Student: The target is an Lrp/AsnC family transcriptional regulator from unclassified Nitrososphaerota, possibly just one domain of it. The site is mostly strands, mixing greasy side chains with charged ones and backbone groups that need hydrogen-bond partners. How can a nanobody cover the greasy parts without stranding the polar ones?

Target: MPYLLWCRVGVMPTAFVLVKCEQGTEERIIQDLNRSDSIREVQPTIGHYDLIAKITSPSTEHINDIIEEIQRDDKVHLAQVLLRMNQIVEAT

Starting nanobody: QVQLQESGGGLVQAGGSLRLSCVASGRTFHMLGYVWFRQAPGKERKFVAAIVDSEGVYAESVKGRFTISRDNAKNTVHLQMNSLKPEDTAVYYCHSNLFTGTPDYWGKGTQVTVSS

Predicted complex (target, then binder):
């Protein structure tokens, strides 16, 4: 069954998550996150948090599962949802 | 419910500065912070900066050029943008939501255009 073809102009649930992690583990965590197709962006940040991850999926439940998986990493001290939004996706 | 309104955008030469403001009105007692995003034509919205409690968080691309600040008495957040580059051209959106279980709050955005 074709999932709704979201390469048309459409709206997909998205979450931005701030992550505070143990110093020196940022690259490994970024690599782990980039294994998921739902991670549209992950980058280091400057300030109180170490990383920001942009998670986009047609399923809000799947986004929540990814956030919980991030929180279960023993080197992640805090994973805080910064915001949730709907992303406009260009048609292809 | 909460309303957000962005202002301060405009047309500026490269190397110039702009100061964006975002004013929140309505019930604001659950807001822990504010975030700025930007969206260039044909691109996805990208994180720019956030202030969580009193701490700023910045994308690498704006480090050292942009400063986020808040005035809790006025329910206002500012984004000071210095050393602007053409790649900073975008609509800038303000958002506030750091607690789970409530709808996101969005403004309509303010256009920033940086000419070379």
């Amino acid at each position: 069954m074709p999932y709704l073809l979201w390469c048309r102009v459409g709206v997909m649930p998205t979450a931005f998550v701030l992550v505070k992690c143990e110093q020196g583990t940022e690259e490994r965590i970024i690599q782990d996150l980039n294994r998921s197709d739902s991670i549209r962006e992950v980058q280091p940040t400057i300030g109180h948090y170490d990383l920001i991850a942009k998670i986009t999926s047609p399923s809000t439940e799947h986004i929540n599962d990814i956030i919980e998986e991030i929180q279960r990493d023993d080197k992640v001290h805090l994973a805080q949802v910064l915001l949730r939004m709907n992303q406009i996706v260009e048609a292809t | 419910q909460v309303q957000l309104q962005e202002s301060g955008g405009g047309l500026v030469q490269a190397g110039g500065s702009l100061r964006l403001s975002c004013v929140a009105s309505g019930r604001t007692f659950h807001m822990l912070g504010y975030v700025w995003f930007r969206q260039a034509p044909g691109k996805e919205r990208k994180f720019v900066a956030a202030i969580v409690d009193s701490e700023g968080v910045y994308a690498e691309s704006v480090k050292g050029r942009f400063t986020i600040s808040r005035d809790n008495a006025k329910n206002t957040v500012h984004l000071q943008m210095n050393s602007l580059k053409p790649e900073d051209t975008a609509v800038y959106y303000c958002h506030s939501n750091l607690f789970t279980g409530t709808p996101d709050y969005w403004g309509k955005g303010t256009q920033v255009t940086v000419s070379s």

Tutor: Take it variant by variant, comparing each with the parent sequence, the best design up to that point. All structures and outcomes here are unverified predictions from a structural model. Numbering is sequential along each chain, not an antibody scheme.

Student: In the binder's CDR2, Val57 rests against the target's Leu18 and Thr45, and Tyr58 bonds backbone to backbone with the target's Ile46. What is your verdict on V57I with Y58V?

Tutor: Unfavourable; predicted binding goes down, and the parent stays. The variant has no reliable placement on the target, so neither mutation can be singled out.

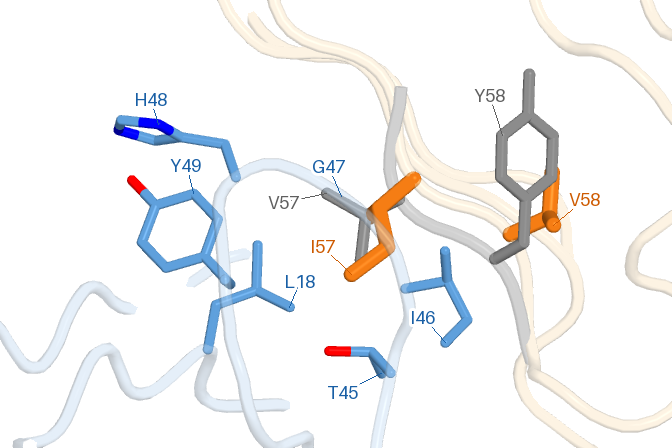
V57I and Y58V laid onto the parent's pose near target Leu18 and Thr45 through Tyr49, with old side chains gray, new ones orange and target residues blue. Here and below, any dashes link polar atoms that lie close in one sampled model; the discussion ignores those that don't recur across predictions.

Student: Binder Val35 in CDR1 contacts target Leu82 and Leu83, while Leu98 in CDR3 has no lasting contact. Rate V35P with L98F.

Tutor: Neutral, most likely, and neither is kept. Pro35 only grazes those leucines and Phe98 finds no partner, while binder Glu60 now meets target Pro44. Small losses and gains may cancel.

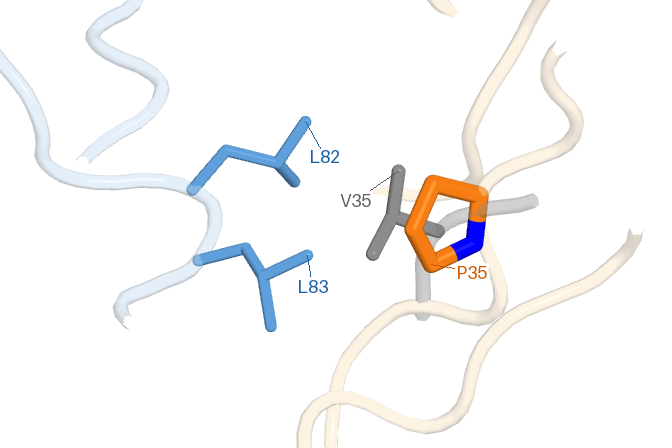
V35P beside target Leu82 and Leu83.

Student: Back to binder Val57, against target Leu18 and Thr45. Does V57D make a weaker or stronger partner?

Tutor: Weaker, it appears, with no dependable pose, so valine stays. A carboxylate pressed against leucine would probably give up water and get little in return.

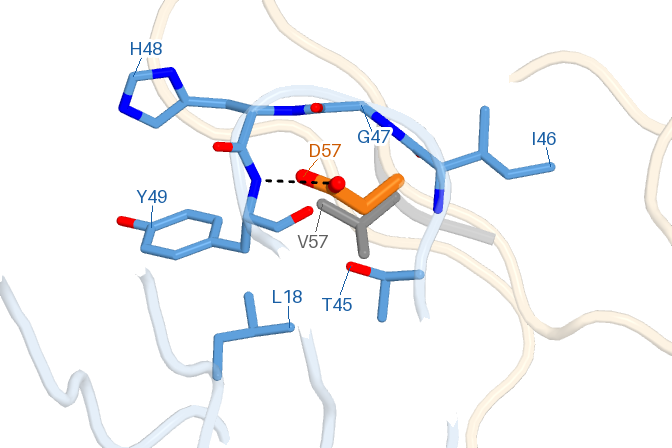
V57D near target Leu18 and Thr45 through Tyr49.

Student: Neither Gly33 in CDR1 nor Thr102 in CDR3 steadily touches the target. Claim: G33S with T102G binds better than the parent sequence. Agree?

Tutor: Agree, it is predicted to bind better, and both carry forward. The new residues also lack steady contacts, but binder Glu60 now leans on target Pro44 and forms a backbone hydrogen bond with it. An indirect effect on loop shape is possible, from either mutation.

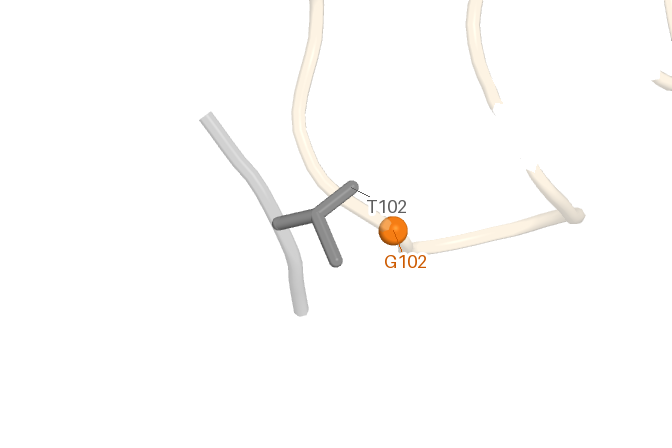
T102G with the two binders superimposed and no target residue near enough to draw.

Student: Binder Val52 just brushes target Leu82, and Tyr58 has its backbone bond to target Ile46. Your verdict on V52I with Y58S?

Tutor: Favourable; computed binding goes up, and both join the parent. Binder Ile52 now packs against Leu82, plausibly thanks to its extra carbon. Ser58 keeps the backbone bond, which needs no ring, and binder Glu60 gains contact with Ile46. The two mutations' shares are unknown.

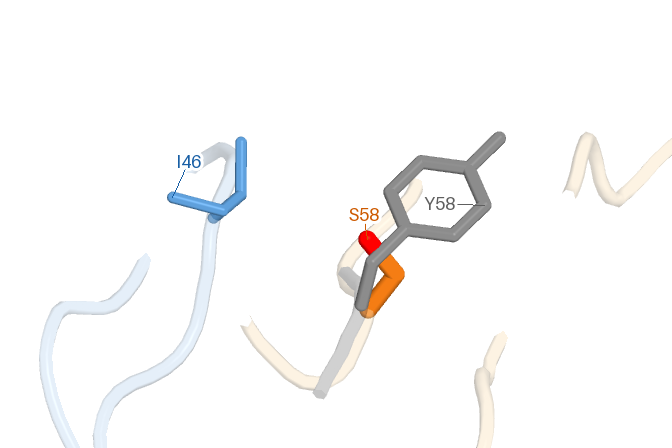
Y58S beside target Ile46.

Student: Binder Val35 sits against target Leu82, and Gly56 skims target Ile46, Gly47 and His48. Rate V35Y with G56S.

Tutor: Very harmful, most likely; the model finds no convincing pose, and both are dropped. Tyrosine may be too bulky for valine's place, though the serine could contribute.

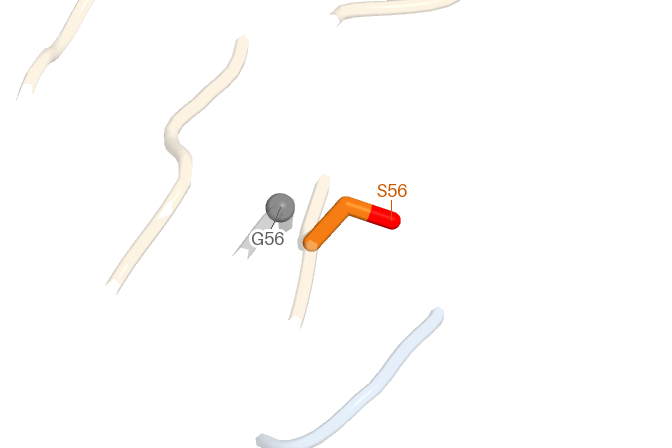
G56S, with no target residue near enough to draw.

Student: Is G56P, at that same lightly touching glycine, a weaker or stronger partner?

Tutor: Stronger, it appears, and it is kept. Pro56 still only skims those residues, but the binder's framework Phe47 gains backbone hydrogen bonds to target Glu41 and Gln43, while binder Val57 loses target Leu18. Proline restricts the backbone, so it may hold CDR2 in a useful shape.

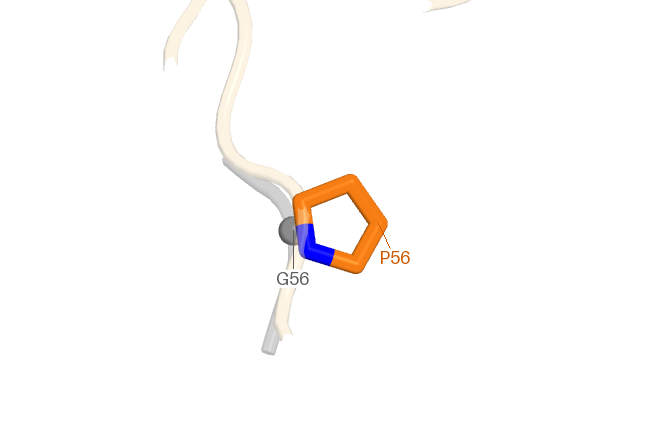
G56P, with no target residue within drawing range.

Student: Binder Ser58 bonds to the backbone of target Ile46. Claim: S58F improves on the parent sequence. Agree?

Tutor: Disagree; it is predicted to bind worse, so serine stays. Phe58 keeps that bond but adds no packing, and binder Phe47 loses its bond to target Glu41. The ring may nudge the binder out of alignment.

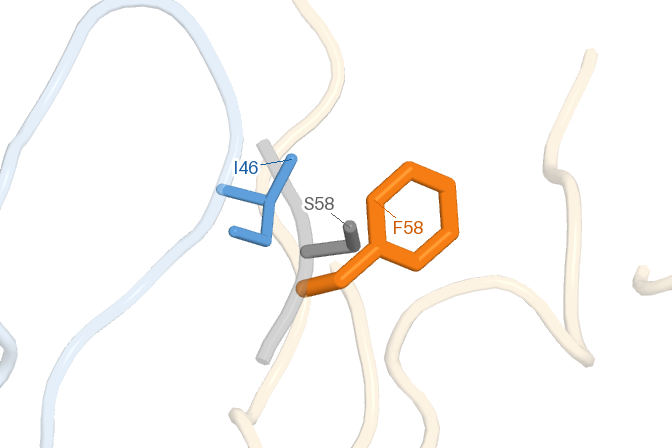
S58F beside target Ile46.

Student: Binder Val57 now contacts target Thr45 and Tyr49, Ser58 bonds to target Ile46, and Asn97 in CDR3 grazes target Leu82. Your verdict on V57I, S58T and N97T together?

Tutor: Favourable; predicted binding rises, and all three carry forward. Ile57 reaches target Leu18 while keeping valine's partners, Thr58 retains the backbone bond, and Thr97 has no steady contact. Binder Phe47 loses its bond to target Glu41. Fuller hydrophobic packing may outweigh that, though no mutation is isolated. Evidently V57I, seen earlier with Y58V, depends on its company.

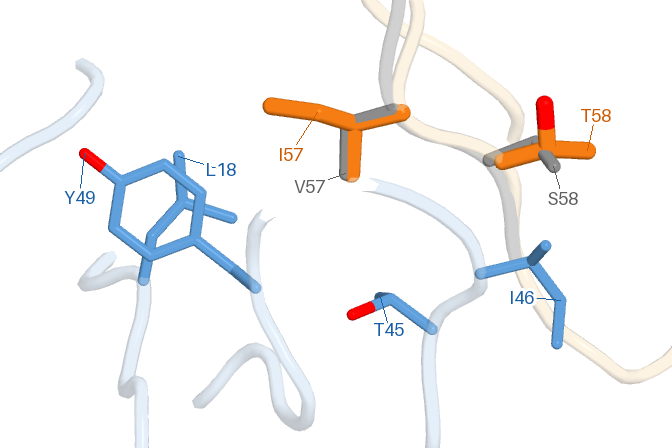
V57I and S58T with target Leu18, Thr45, Ile46 and Tyr49.

Student: Binder Val35 still rests on target Leu82. Rate V35L.

Tutor: Very harmful, most likely, so valine remains. Leu35 touches Leu82 too, but binder Phe47 no longer does. The longer side chain probably crowds a snug cluster, even though it is just as hydrophobic in character.

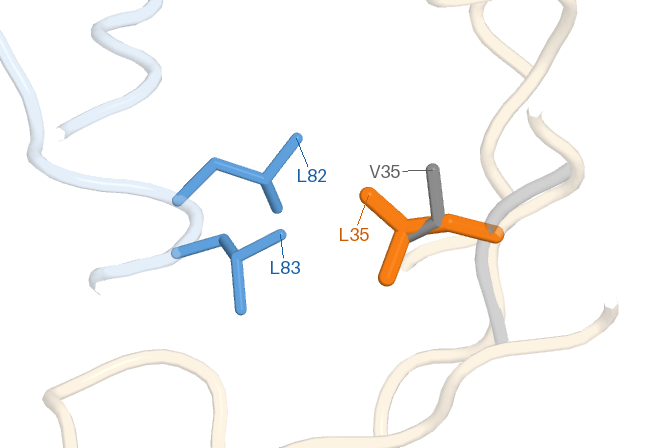
V35L beside target Leu82 and Leu83.

Student: Binder Ala50 has slight contact with target Leu82, as Asp104 does with target Leu83 and Arg84. Is A50F with D104Y weaker or stronger?

Tutor: Much weaker, it appears, and neither is kept. Phe50 packs against target Leu18 and Leu82, Tyr104 against Leu83 and Arg84, and binder Lys46 gains a salt bridge with target Glu41. Yet binder Ile52 loses Leu82 and Ile57 loses Leu18. Phe50 may displace better-fitting neighbours, though D104Y could share the blame.

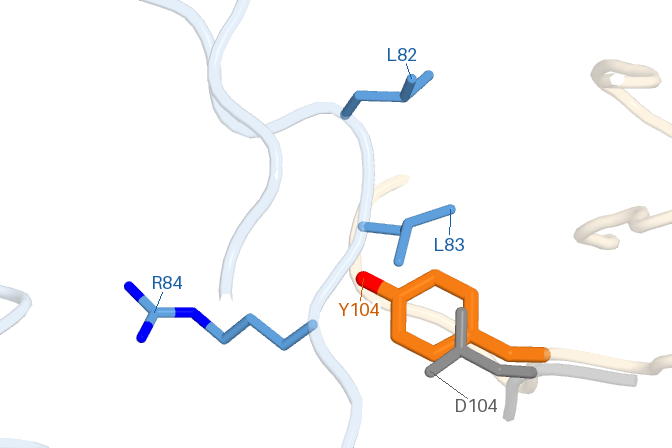
D104Y with target Leu82, Leu83 and Arg84.

Student: Binder Pro56 lightly touches target Ile46 and Gly47. Claim: P56L beats the parent sequence. Agree?

Tutor: Disagree; modelled binding is worse, and proline stays. Leu56 merely brushes those residues and target His48. Binder Trp106 gains target Leu83, but Ile57 loses target Leu18. This fits proline helping through its constrained backbone.

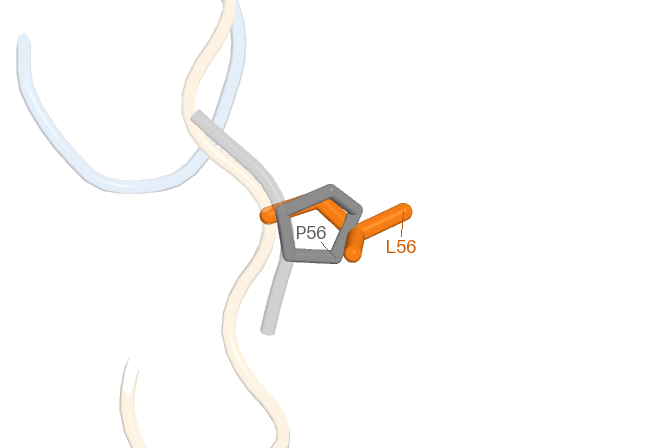
P56L, with no target residue near enough to draw.

Student: What is your verdict on V35F, again at the binder valine against target Leu82?

Tutor: Strongly unfavourable; predicted binding falls sharply, and it is dropped. Phe35 keeps the Leu82 contact, and binder Glu44 gains a hydrogen bond to target Gln87, so the contacts don't explain it. Limited room is a reasonable inference: leucine, phenylalanine and the tyrosine variant all fare badly, while the variant with compact proline holds level.

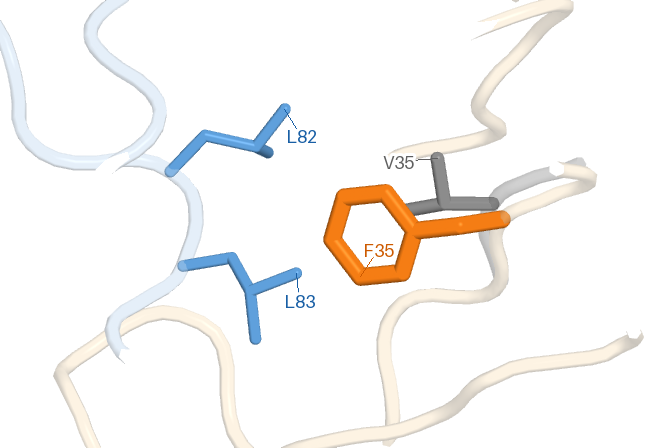
V35F beside target Leu82 and Leu83.

Student: Binder Met31 in CDR1 has no steady partner, and Thr58 bonds to the backbone of target Ile46. Rate M31I with T58Y.

Tutor: Harmful, most likely, and the parent stands. Ile31 finds no partner either. Tyr58 keeps the bond, but binder Glu60 loses contact with Ile46. The ring is the likelier cause, though this pair cannot prove it.

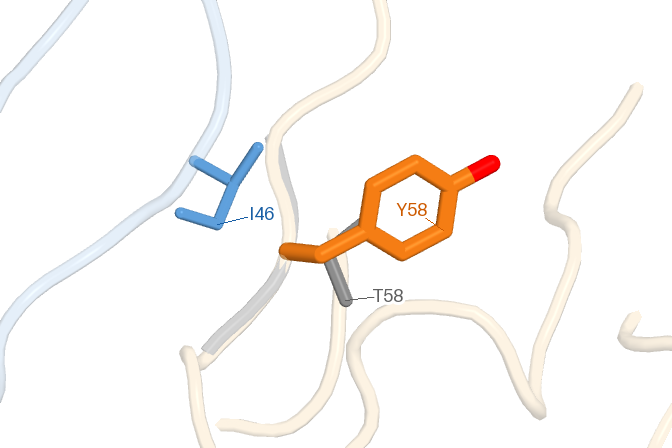
T58Y beside target Ile46.

Student: Binder Ala59 in CDR2 only grazes target Gln43, Pro44 and Thr45. Is A59I a weaker or stronger partner?

Tutor: Stronger, it appears, and it enters the parent. Ile59 packs against Gln43, and binder Phe47 regains its backbone bond to target Glu41. Glutamine has a nonpolar stem beneath its polar tip, and covering that may steady this edge of the interface.

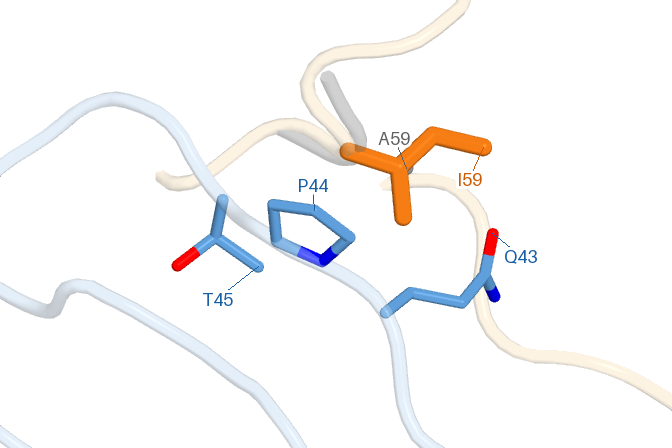
A59I with target Gln43, Pro44 and Thr45.

Student: Binder Pro56 skims target Ile46 and Gly47, Thr58 bonds to Ile46, and Ile59 lies against target Gln43. Claim: P56E with T58Y and I59A binds better. Agree?

Tutor: Disagree; it is predicted to bind far worse, and none is kept. Glu56 and Ala59 touch only lightly, while Tyr58 keeps the backbone bond. Binder Phe47 loses its packing with target Phe16 and its bond to target Glu41, and binder Glu60 loses Ile46. Loop restraint and packing probably suffer together, in unknown proportions.

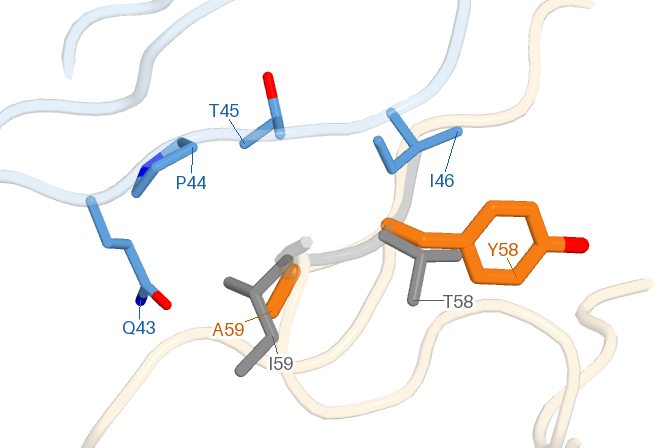
T58Y and I59A with target Gln43, Pro44, Thr45 and Ile46.

Student: Binder Ile59 covers target Gln43, and Asp104 brushes target Leu83 and Arg84. Your verdict on I59D with D104K?

Tutor: Strongly unfavourable; computed binding drops steeply, and both are discarded. Asp59 only grazes target Gln43 and Pro44, Lys104 only Arg84, and binder Phe47 loses its bonds to target Glu41 and Gln43. Aspartate offers little greasy surface, and lysine puts a positive charge near arginine; either could matter.

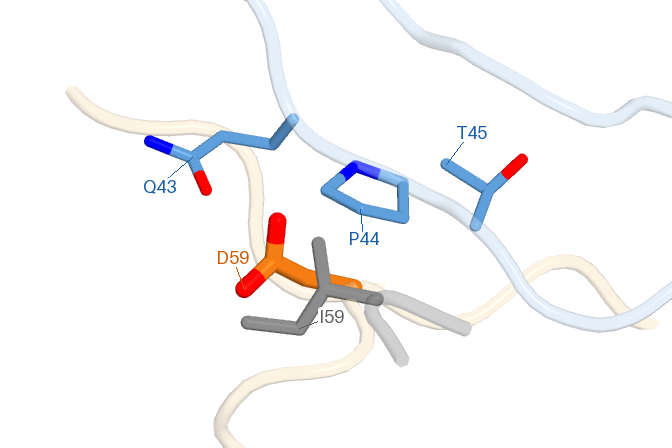
I59D with target Gln43, Pro44 and Thr45.

Student: Rate T58Y alone, at the binder threonine bonded to target Ile46.

Tutor: Harmful, most likely, so threonine stays. The backbone bond survives and binder Glu55 gains target His48, but binder Phe47 loses its bond to target Glu41, just as with S58F. Aromatic rings here seem to disturb the fit further along.

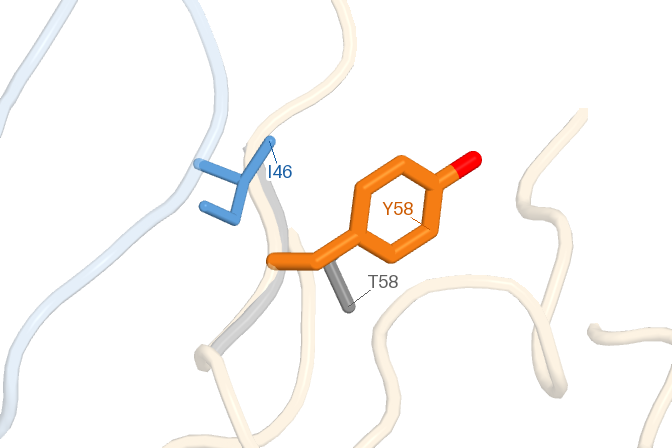
T58Y on its own, next to target Ile46.

Student: Binder Ile57 contacts target Leu18, Thr45 and Tyr49, and Thr58 bonds to target Ile46. Is I57L with T58I weaker or stronger?

Tutor: Apparently neither, so the parent is retained. Leu57 keeps those partners and adds target Gly47, while Ile58 keeps the bond and also packs against Ile46. The extra contacts bring no predicted gain, but they suggest that medium aliphatic side chains fit, and that threonine's hydroxyl is dispensable.

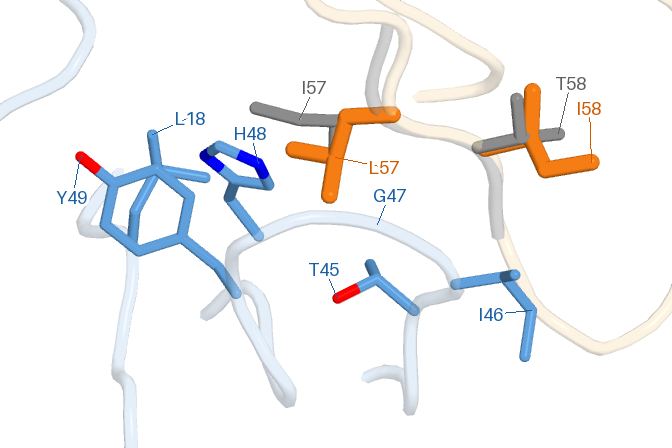
I57L and T58I with target Leu18 and Thr45 through Tyr49.

Student: Which design comes out best overall?

Tutor: The one carrying G33S, V52I, G56P, V57I, Y58T, A59I, N97T and T102G. It is predicted to bind far better than the start, with a confidently modelled interface.

Final nanobody: QVQLQESGGGLVQAGGSLRLSCVASGRTFHMLSYVWFRQAPGKERKFVAAIIDSEPITIESVKGRFTISRDNAKNTVHLQMNSLKPEDTAVYYCHSTLFTGGPDYWGKGTQVTVSS

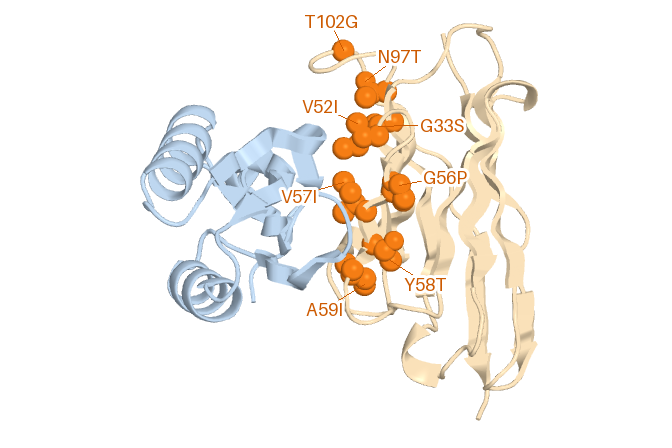
The whole final complex, with the target pale blue, the binder pale orange and side chains that differ from the start as orange spheres.

Student: So what does this target want from a binder?

Tutor: The predictions favour closely fitted hydrophobic packing beside a row of backbone hydrogen bonds. Binder Val35, Ile52 and Phe47 gather on target Leu82, with position 35 best kept compact. Position 57 suits isoleucine or leucine against target Leu18, Thr45 and Tyr49, and position 59 suits isoleucine against target Gln43. The backbone bonds link binder Thr58 to target Ile46, binder Glu60 to target Pro44, and binder Phe47 to target Glu41 and Gln43. They appear best supported by proline at 56 and a modest, nonaromatic side chain at 58.

Unchanged binder residues supply much of the rest, so their alternatives are untested. Phe37 and Phe47 cover target Phe16, Phe37 and His95 meet target Leu83, Trp106 lies on target Met85, and Glu44 forms salt bridges with target Arg40 and Lys54.

The predictions argue against extra bulk at binder position 35, rings at 58, replacing Pro56 and aspartate at 57. Aspartate at 59 and phenylalanine at 50 are also suspect, though each appears only alongside a mutation at 104. Above all, they favour added contacts that leave the neighbouring packing and backbone bonds in place.